# Tuning a minibinder against the thioester hydrolase YbgC

Our target was the acyl-CoA thioester hydrolase YbgC from Pseudomonadota.

Target sequence: MTNTAHIANAHHQWQVRVYWEDTDAGGIVFYANYLKFFERARTEWLRTLGLQQAHMQQALGGMFVVSDTSVRYHRPSRLDDALQIYTELVVCGKATLTLKQSAWLDTDLVSEARIRIGWVNSHTLKPTRLPSALLDTLVNAPRT

Starting binder: MEERLELPGLVIVRDGDWISIRHPFGDPEARRALRRALEARGLADEVEAIFASPPFAEAFERYLRIFDRLLRS

Predicted structure:
């Protein structure tokens, strides 16, 4: 139910192919690597909005950093699986974003997460407010 | 039932199938306090790795090892 609404409200979909490097000796994706998949998906979502991490550091002096992560693992995925990663912006604050992300193998939910990222000054790493142009871009981000 | 580890700058919660982590990410004071707390608990090996600024997925794995060592051992 909640995940059905999440997919319907998602801002971005990104496919990740599981490679050997993502798996443990049993050929199953190591649980922490789902966070890498979610991070790649967030990066590509931002890219669709014209927001590249390196360019933001150069132009705005800031970057996004994960502050909170809640994750749930439902079932394993394996080498060569093609996971569909959905990203939904659920809260857009003045200095933080809260995202819901999920990984699916076909119709099977593999993992889901609620992730808060904060905008920080790239030199001091102190939290700071999102520049207004960036905030406007995020608030107006299209859904898929 | 909720299992919770709270250290300066670090909160780790296991609640059912959920794992939640809040960690210091832009607060040098919180990072220093966490370092001291982990060192005091014999976890200097995890301190070095975590404070070398690894990707968050690697830090997450290490935070779970800390949780297990302090709450489940």
């Amino acid at each position: 139910m909640t995940n059905t609404a999440h997919i319907a409200n998602a801002h971005h979909q990104w496919q990740v192919r599981v490679y050997w490097e993502d798996t443990d000796a049993g050929g199953i994706v190591f649980y922490a690597n789902y966070l890498k998949f979610f991070e790649r998906a967030r990066t590509e979502w931002l890219r669709t909005l014209g927001l590249q991490q390196a360019h933001m550091q150069q132009a705005l002096g800031g970057m996004f950093v994960v502050s909170d992560t809640s994750v749930r693992y439902h079932r394993p995925s394996r080498l060569d699986d093609a996971l569909q990663i959905y990203t939904e912006l659920v809260v857009c604050g003045k200095a933080t974003l809260t995202l819901k992300q999920s990984a699916w193998l076909d119709t099977d939910l593999v993992s889901e997460a609620r992730i808060r990222i904060g905008w920080v000054n790239s030199h001091t790493l102190k939290p700071t407010r999102l520049p207004s142009a960036l905030l406007d871009t995020l608030v107006n981000a299209p859904r898929t | 039932m909720e299992e919770r580890l709270e250290l300066p700058g670090l909160v780790i919660v296991r609640d059912g199938d959920w794992i939640s982590i809040r960690h210091p990410f832009g607060d040098p004071e919180a990072r220093r306090a966490l370092r001291r707390a982990l060192e005091a608990r014999g976890l200097a090996d995890e301190v070095e790795a975590i404070f070398a600024s690894p990707p968050f997925a690697e830090a997450f794995e290490r935070y779970l090892r800390i949780f297990d060592r302090l709450l489940r051992s």

Every structure and binding change here was predicted by computer, and none was measured.

## Round 1: His23Asn + Pro55Arg

The predicted effect of His23Asn + Pro55Arg on affinity was beneficial, and this design became the current lead. On the binder's third strand, Asn23 kept histidine's hydrogen bonds to the target backbone, and its side chain now also reached the backbone of target Ser67. In a binder loop, Arg55 formed a salt bridge with target Glu39, where proline had made no lasting contact. Either substitution could have helped.

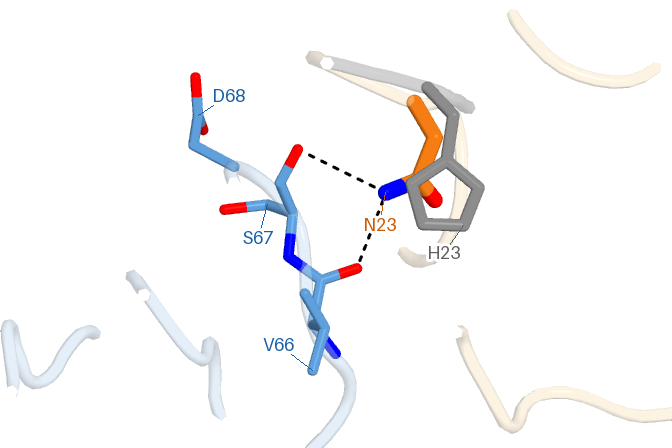
Close-up of His23Asn with target Val66, Ser67 and Asp68, showing the old side chain in gray, the new one in orange and target residues in blue. The close-ups each come from a single predicted structure, whose polar contacts are dashed; some don't hold up in repeat predictions, and the text doesn't count them.

## Round 2: Asp17Asn + Ile21Val

For binding to the target, Asp17Asn + Ile21Val was predicted to be detrimental, so we kept the current lead. Binder loop residue 17 traded its salt bridge with target Arg72 for hydrogen bonds to Arg72 and the backbone of Tyr73. On the binder strand, Val21 still paired with target Thr69. Farther away, binder Phe60 slipped off target Tyr31 and Val71, which may have contributed.

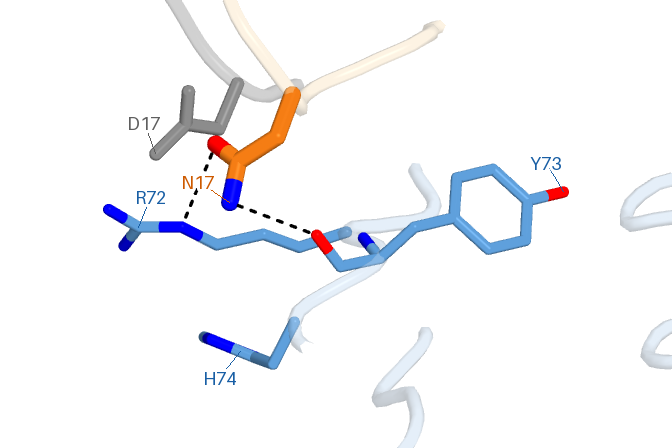
Close-up of Asp17Asn with target Arg72, Tyr73 and His74.

## Round 3: Asp17Ser + Asn23Tyr + Phe60Leu

According to the prediction, Asp17Ser + Asn23Tyr + Phe60Leu made the binder far worse at holding the target, and we dropped it. The model could not place this binder reliably, so we had no new contacts to read. It had altered a salt bridge, a backbone-binding amide and a helix ring resting on target Tyr31, Ala32, Leu35 and Val71, all at once.

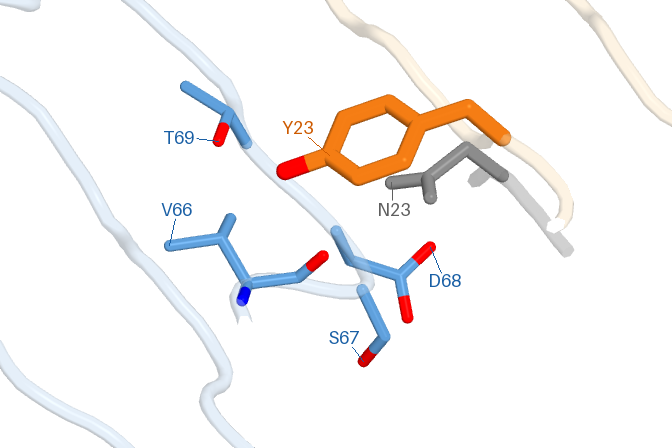
Close-up of Asn23Tyr with target Val66, Ser67, Asp68 and Thr69.

## Round 4: Ile19Trp + Arg55His + Phe60Lys

With Ile19Trp + Arg55His + Phe60Lys, binding would probably have been badly compromised, so the current lead stayed. Trp19, on the binder strand, gained packing against target Tyr31, Val71 and Tyr73. But binder His55 lost the bridge to target Glu39, and Lys60 left target Tyr31, Ala32 and Val71, lying instead against Leu35 and Val66. A charged amine was probably a poor match for that oily patch.

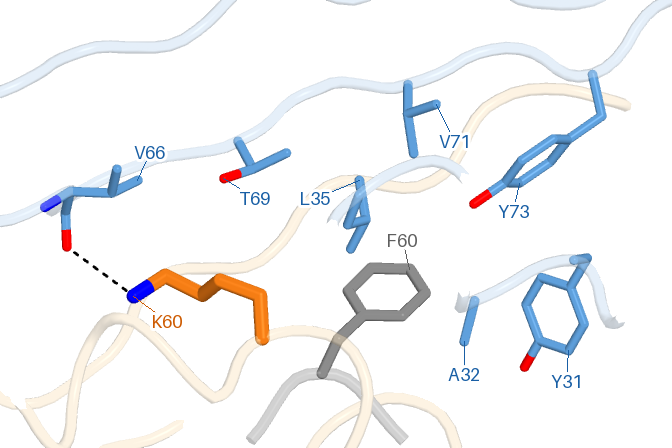
Close-up of Phe60Lys with target Tyr31, Ala32, Leu35, Val66, Thr69, Val71 and Tyr73.

## Round 5: Ile19Val + Pro54Thr + Phe56Asp

In this binder, Ile19Val + Pro54Thr + Phe56Asp sharply reduced predicted binding and was set aside. Binder Val19 kept its backbone bond to target Val71, but Thr54 lost proline's contact with target Met63. On the binder's third helix, Phe56 had covered target Leu35, Val66 and Thr69. Aspartate kept only Val66 and bridged to target Arg42, seemingly a poor exchange for the hydrophobic packing.

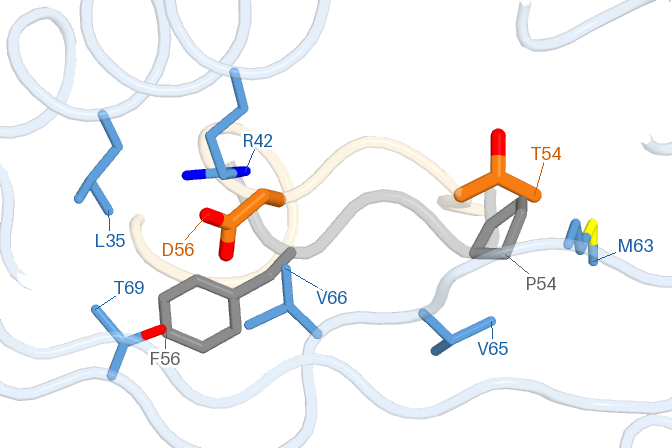
Close-up of Phe56Asp and Pro54Thr with target Leu35, Arg42, Met63, Val65, Val66 and Thr69.

## Round 6: Ile21Val + Phe25Ile

The computed effect of Ile21Val + Phe25Ile on affinity was detrimental, and neither was kept here. Binder Val21 again preserved its backbone pairing. In the loop after the strand, Ile25 extended phenylalanine's contact with target Val65 to Val66 and Ser67, while binder Asn23 lost its side-chain bond to the Ser67 backbone. These small shifts did not clearly explain the decline.

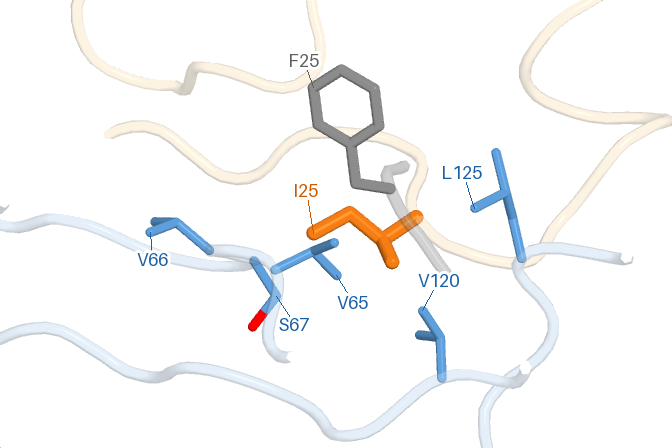
Close-up of Phe25Ile with target Val65, Val66, Ser67, Val120 and Leu125.

## Round 7: Trp18Arg + Phe25Val

For binding, Trp18Arg + Phe25Val was expected to be detrimental, leaving the current lead in place. On the binder strand, Trp18 had spread across target Ser70, Val71, Arg72 and Glu112. Arginine lay against only Arg72, bringing like charges together. Binder Val25 still touched target Val65. The smaller footprint might have mattered, though we could not separate the substitutions.

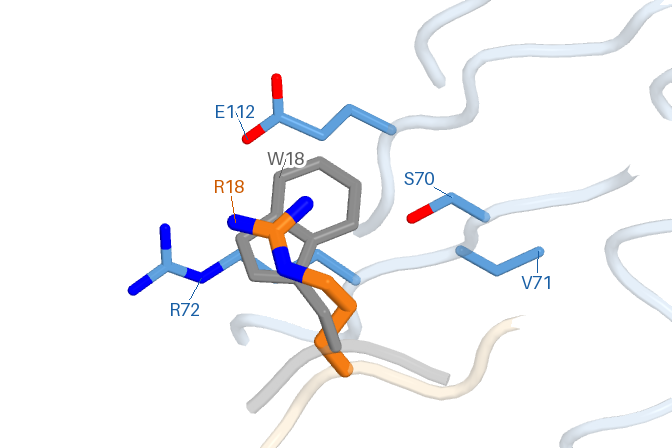
Close-up of Trp18Arg with target Ser70, Val71, Arg72 and Glu112.

## Round 8: Ala33Arg + Phe56Asp + Phe67Arg

The model had Ala33Arg + Phe56Asp + Phe67Arg holding the target far less well, so we moved on without them. Binder helix positions 33 and 67 had no stable target contact before or after, though they could have affected the fold. Asp56 once more gave up target Leu35 and Thr69 for a bridge to Arg42. With different companions this time, losing the ring looked a likelier culprit.

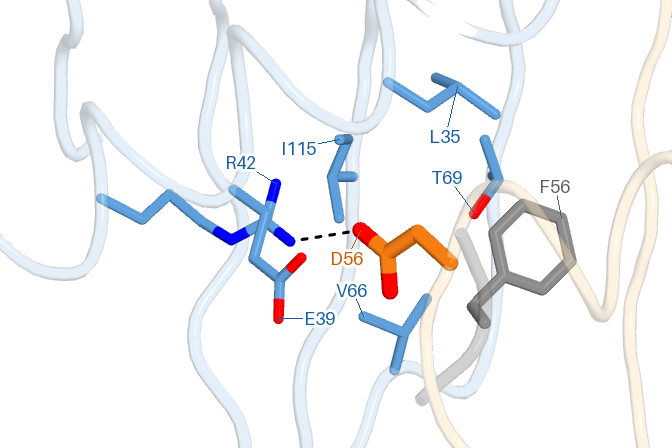
Close-up of Phe56Asp with target Leu35, Glu39, Arg42, Val66, Thr69 and Ile115.

## Round 9: Trp18Asn + Asn23Leu + Arg55Tyr

Had Trp18Asn + Asn23Leu + Arg55Tyr been made, binding would probably have suffered greatly, and the current lead stood. Binder Asn18 replaced broad packing with a hydrogen bond to target Ser70. Leu23 kept its main-chain pairing but had no polar side chain for the backbone of target Val66 and Ser67. Binder Tyr55 lost the bridge to target Glu39. Each was a plausible cost.

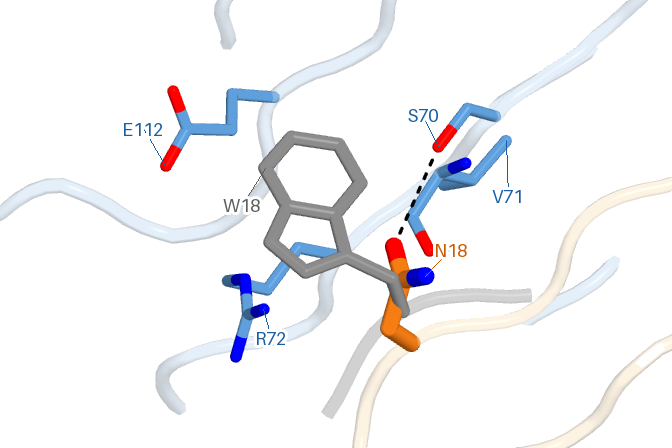
Close-up of Trp18Asn with target Ser70, Val71, Arg72 and Glu112.

## Round 10: Ile19Lys + Asn23Trp + Gly26Val

In this binder, Ile19Lys + Asn23Trp + Gly26Val cut modelled binding steeply and was discarded. Binder Lys19 stayed paired with target Val71, and loop residue Val26 leaned on target Leu125, which glycine had only grazed. Trp23, like leucine, lost the side-chain bonds to the target backbone. That suggested the strand edge favored a small polar group there.

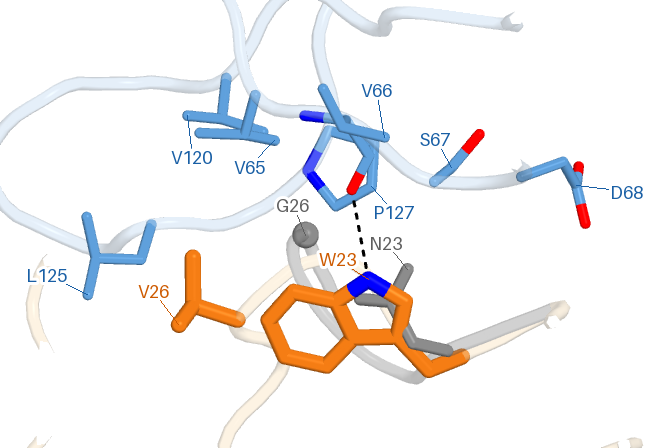
Close-up of Asn23Trp and Gly26Val with target Val65, Val66, Ser67, Asp68, Val120, Leu125 and Pro127.

## Round 11: Asp17Asn + Phe56Leu + Ala59Leu

The expected effect of Asp17Asn + Phe56Leu + Ala59Leu on affinity was strongly detrimental, so the current lead remained. Binder Asn17 again swapped its salt bridge for hydrogen bonds, and helix position 59 stayed clear of the target. Binder Leu56 held target Val66 but missed Leu35 and Thr69. Being hydrophobic was apparently not enough there without the ring's reach.

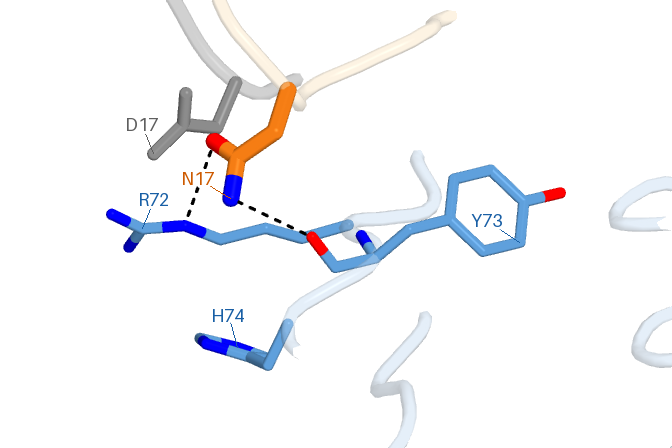
Close-up of Asp17Asn with target Arg72, Tyr73 and His74.

## Round 12: Asp17Asn + Ile21Val + Leu64Met

For binding to the target, Asp17Asn + Ile21Val + Leu64Met was predicted to be beneficial, and it became the current lead. It differed from round 2 only by Leu64Met, so methionine made the difference in this background. On the binder's third helix, it kept leucine's contact with target Tyr31 and added Ala32, perhaps through its longer, flexible chain.

Binder Asn17 bonded to the backbone of target Tyr73, and Val21 stayed paired with Thr69. Elsewhere, binder Ile19 settled against target Tyr31 and Tyr73, and binder Glu58 bridged to target Lys36.

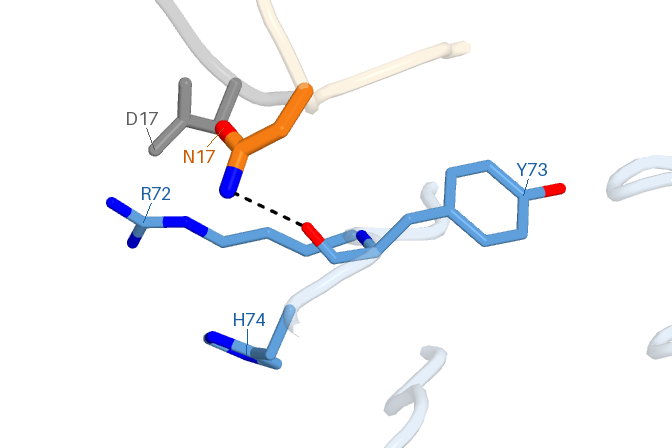
Close-up of Asp17Asn with target Arg72, Tyr73 and His74.

## Round 13: Arg14His + Val21Trp

According to the prediction, Arg14His + Val21Trp left the binder much worse at holding the target, and we kept neither. Arg14, on the binder's second strand, had hydrogen-bonded to target Tyr31, and Val21 had paired with target Thr69. No trustworthy complex emerged. Tryptophan may have been too bulky for the paired strands, but that remained a guess.

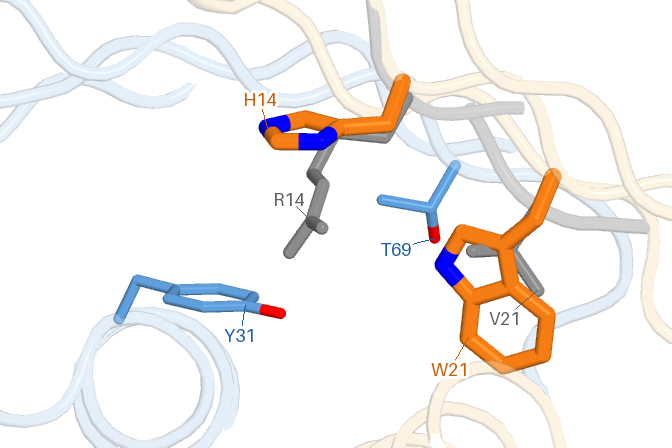
Close-up of Val21Trp and Arg14His with target Tyr31 and Thr69.

## Round 14: Asn23Asp + Phe60Tyr + Glu61Leu

With Asn23Asp + Phe60Tyr + Glu61Leu, binding would likely have been severely compromised, so the current lead stayed. Binder Asp23 lost its side-chain bonds to the target backbone, plausibly because a carboxylate cannot donate hydrogen bonds as an amide does. Binder Tyr60 kept its packing and added a hydrogen bond to target Tyr73. Beside it, Leu61 still touched target Phe30 but lost Asn33 and the bridge to Lys36.

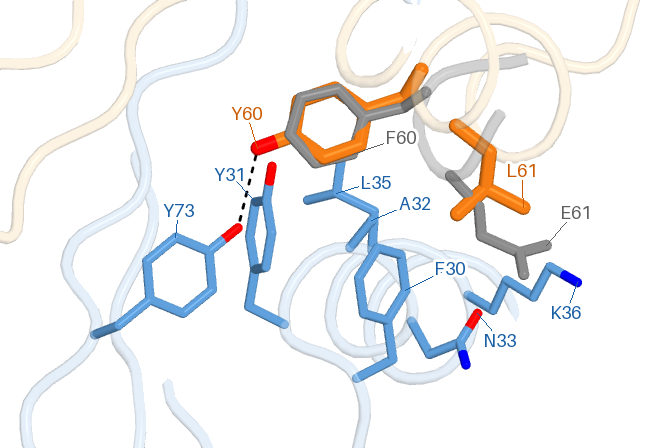
Close-up of Phe60Tyr and Glu61Leu with target Phe30, Tyr31, Ala32, Asn33, Leu35, Lys36 and Tyr73.

## Round 15: Trp18Tyr + Phe25Tyr + Met64Glu

In this binder, Trp18Tyr + Phe25Tyr + Met64Glu reduced predicted binding and was not carried forward. The new tyrosines both gained contact, binder Tyr18 with target Ser70 and Tyr25 with target Val65. Binder Glu64 hydrogen-bonded to target Tyr31 but lost Ala32, and binder Glu58 and Glu61 released target Lys36. Putting a charge in methionine's place may have been the cost.

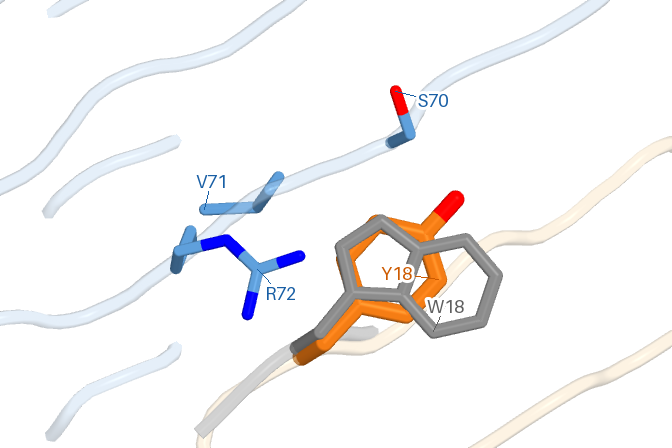
Close-up of Trp18Tyr with target Ser70, Val71 and Arg72.

## Round 16: Phe25Ile + Ala37Glu + Arg41Leu

The predicted effect of Phe25Ile + Ala37Glu + Arg41Leu on affinity was beneficial, giving us a new current lead. Binder Phe25 had been only brushing the target, whereas Ile25 nestled against target Val65, Ser67 and Leu125. Neighboring Gly26 gained a backbone bond to Leu125, although the bridges to target Lys36 disappeared.

Positions 37 and 41, on the binder's first helix, made no lasting target contact. Since Phe25Ile had also appeared in round 6's decline, any benefit from it probably depended on context.

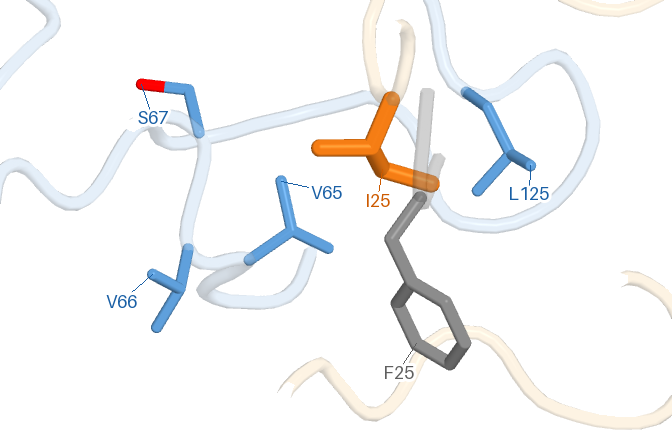
Close-up of Phe25Ile with target Val65, Val66, Ser67 and Leu125.

## Round 17: Trp18Arg + Arg36Ala + Val47Ala

For binding, Trp18Arg + Arg36Ala + Val47Ala was computed to be about neutral, and we retained the current lead. Binder Arg18 kept a hydrogen bond to target Ser70 and packing on Arg72, despite the like charges. Both new alanines sat on binder helices, out of contact with the target. Tryptophan thus seemed dispensable in this background, a caution against blaming round 7 on its loss alone.

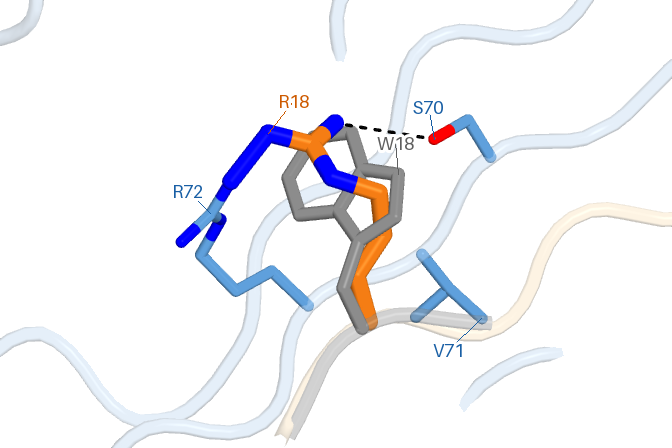
Close-up of Trp18Arg with target Ser70, Val71 and Arg72.

## Round 18: Asn17Arg + Phe56Val + Phe60His

By the model's account, Asn17Arg + Phe56Val + Phe60His made the binder far worse at holding the target, so the current lead stood. Binder Arg17 left target Arg72 but stayed paired with Tyr73 and reached the backbone of His74. On the binder helix, Val56 merely skimmed target Val66, and His60 kept only Leu35. Losing so much hydrophobic packing was the likeliest explanation.

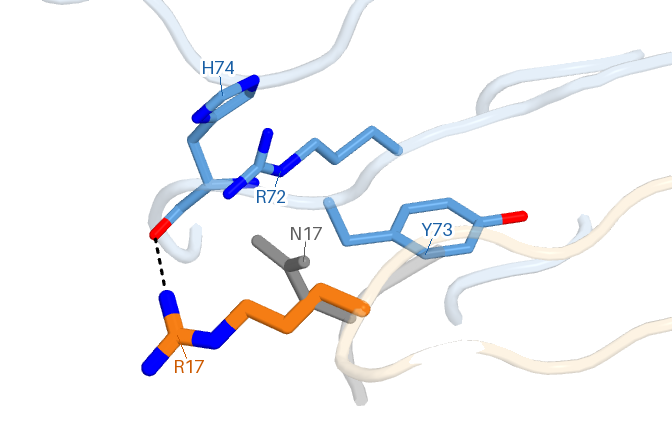
Close-up of Asn17Arg with target Arg72, Tyr73 and His74.

## What the target favored

The best design overall came from round 16 and was predicted to bind far better than the start, with a confidently modelled interface. It carried Asp17Asn, Ile21Val, His23Asn, Phe25Ile, Ala37Glu, Arg41Leu, Pro55Arg and Leu64Met.

Final binder: MEERLELPGLVIVRDGNWISVRNPIGDPEARRALRRELEALGLADEVEAIFASPRFAEAFERYMRIFDRLLRS

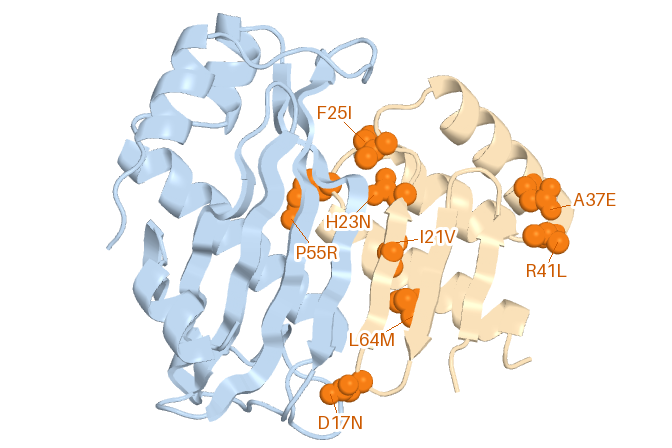
The whole final complex, with the target in pale blue, the binder in pale orange and side chains that differ from the start as orange spheres.

The predictions favored a binder strand running along the target's edge, with binder positions 17, 19, 21 and 23 pairing through the backbone with target Tyr73, Val71, Thr69 and Ser67. A small, neutral amide suited position 23, where it could also bond to the target backbone. Compact, branched side chains served at 19 and 21, and isoleucine at 25 fitted the final loop against target Val65 and Leu125. Position 18 looked more forgiving.

They also favored a hydrophobic helix face, with binder Phe56 and Phe60 covering target Leu35 and its neighbors, and Met64 against target Tyr31. At the rim, binder Arg55 and Arg22 complemented target Glu39 and Asp68.

The things to avoid, by these predictions, were replacing either phenylalanine, putting a bulky or acidic residue at 23, adding a charge at 64 and giving up Arg55. Those changes always came with others, so the warnings were inferences, but the recurring pattern was that a new polar contact did not rescue a design that had lost its aromatic packing.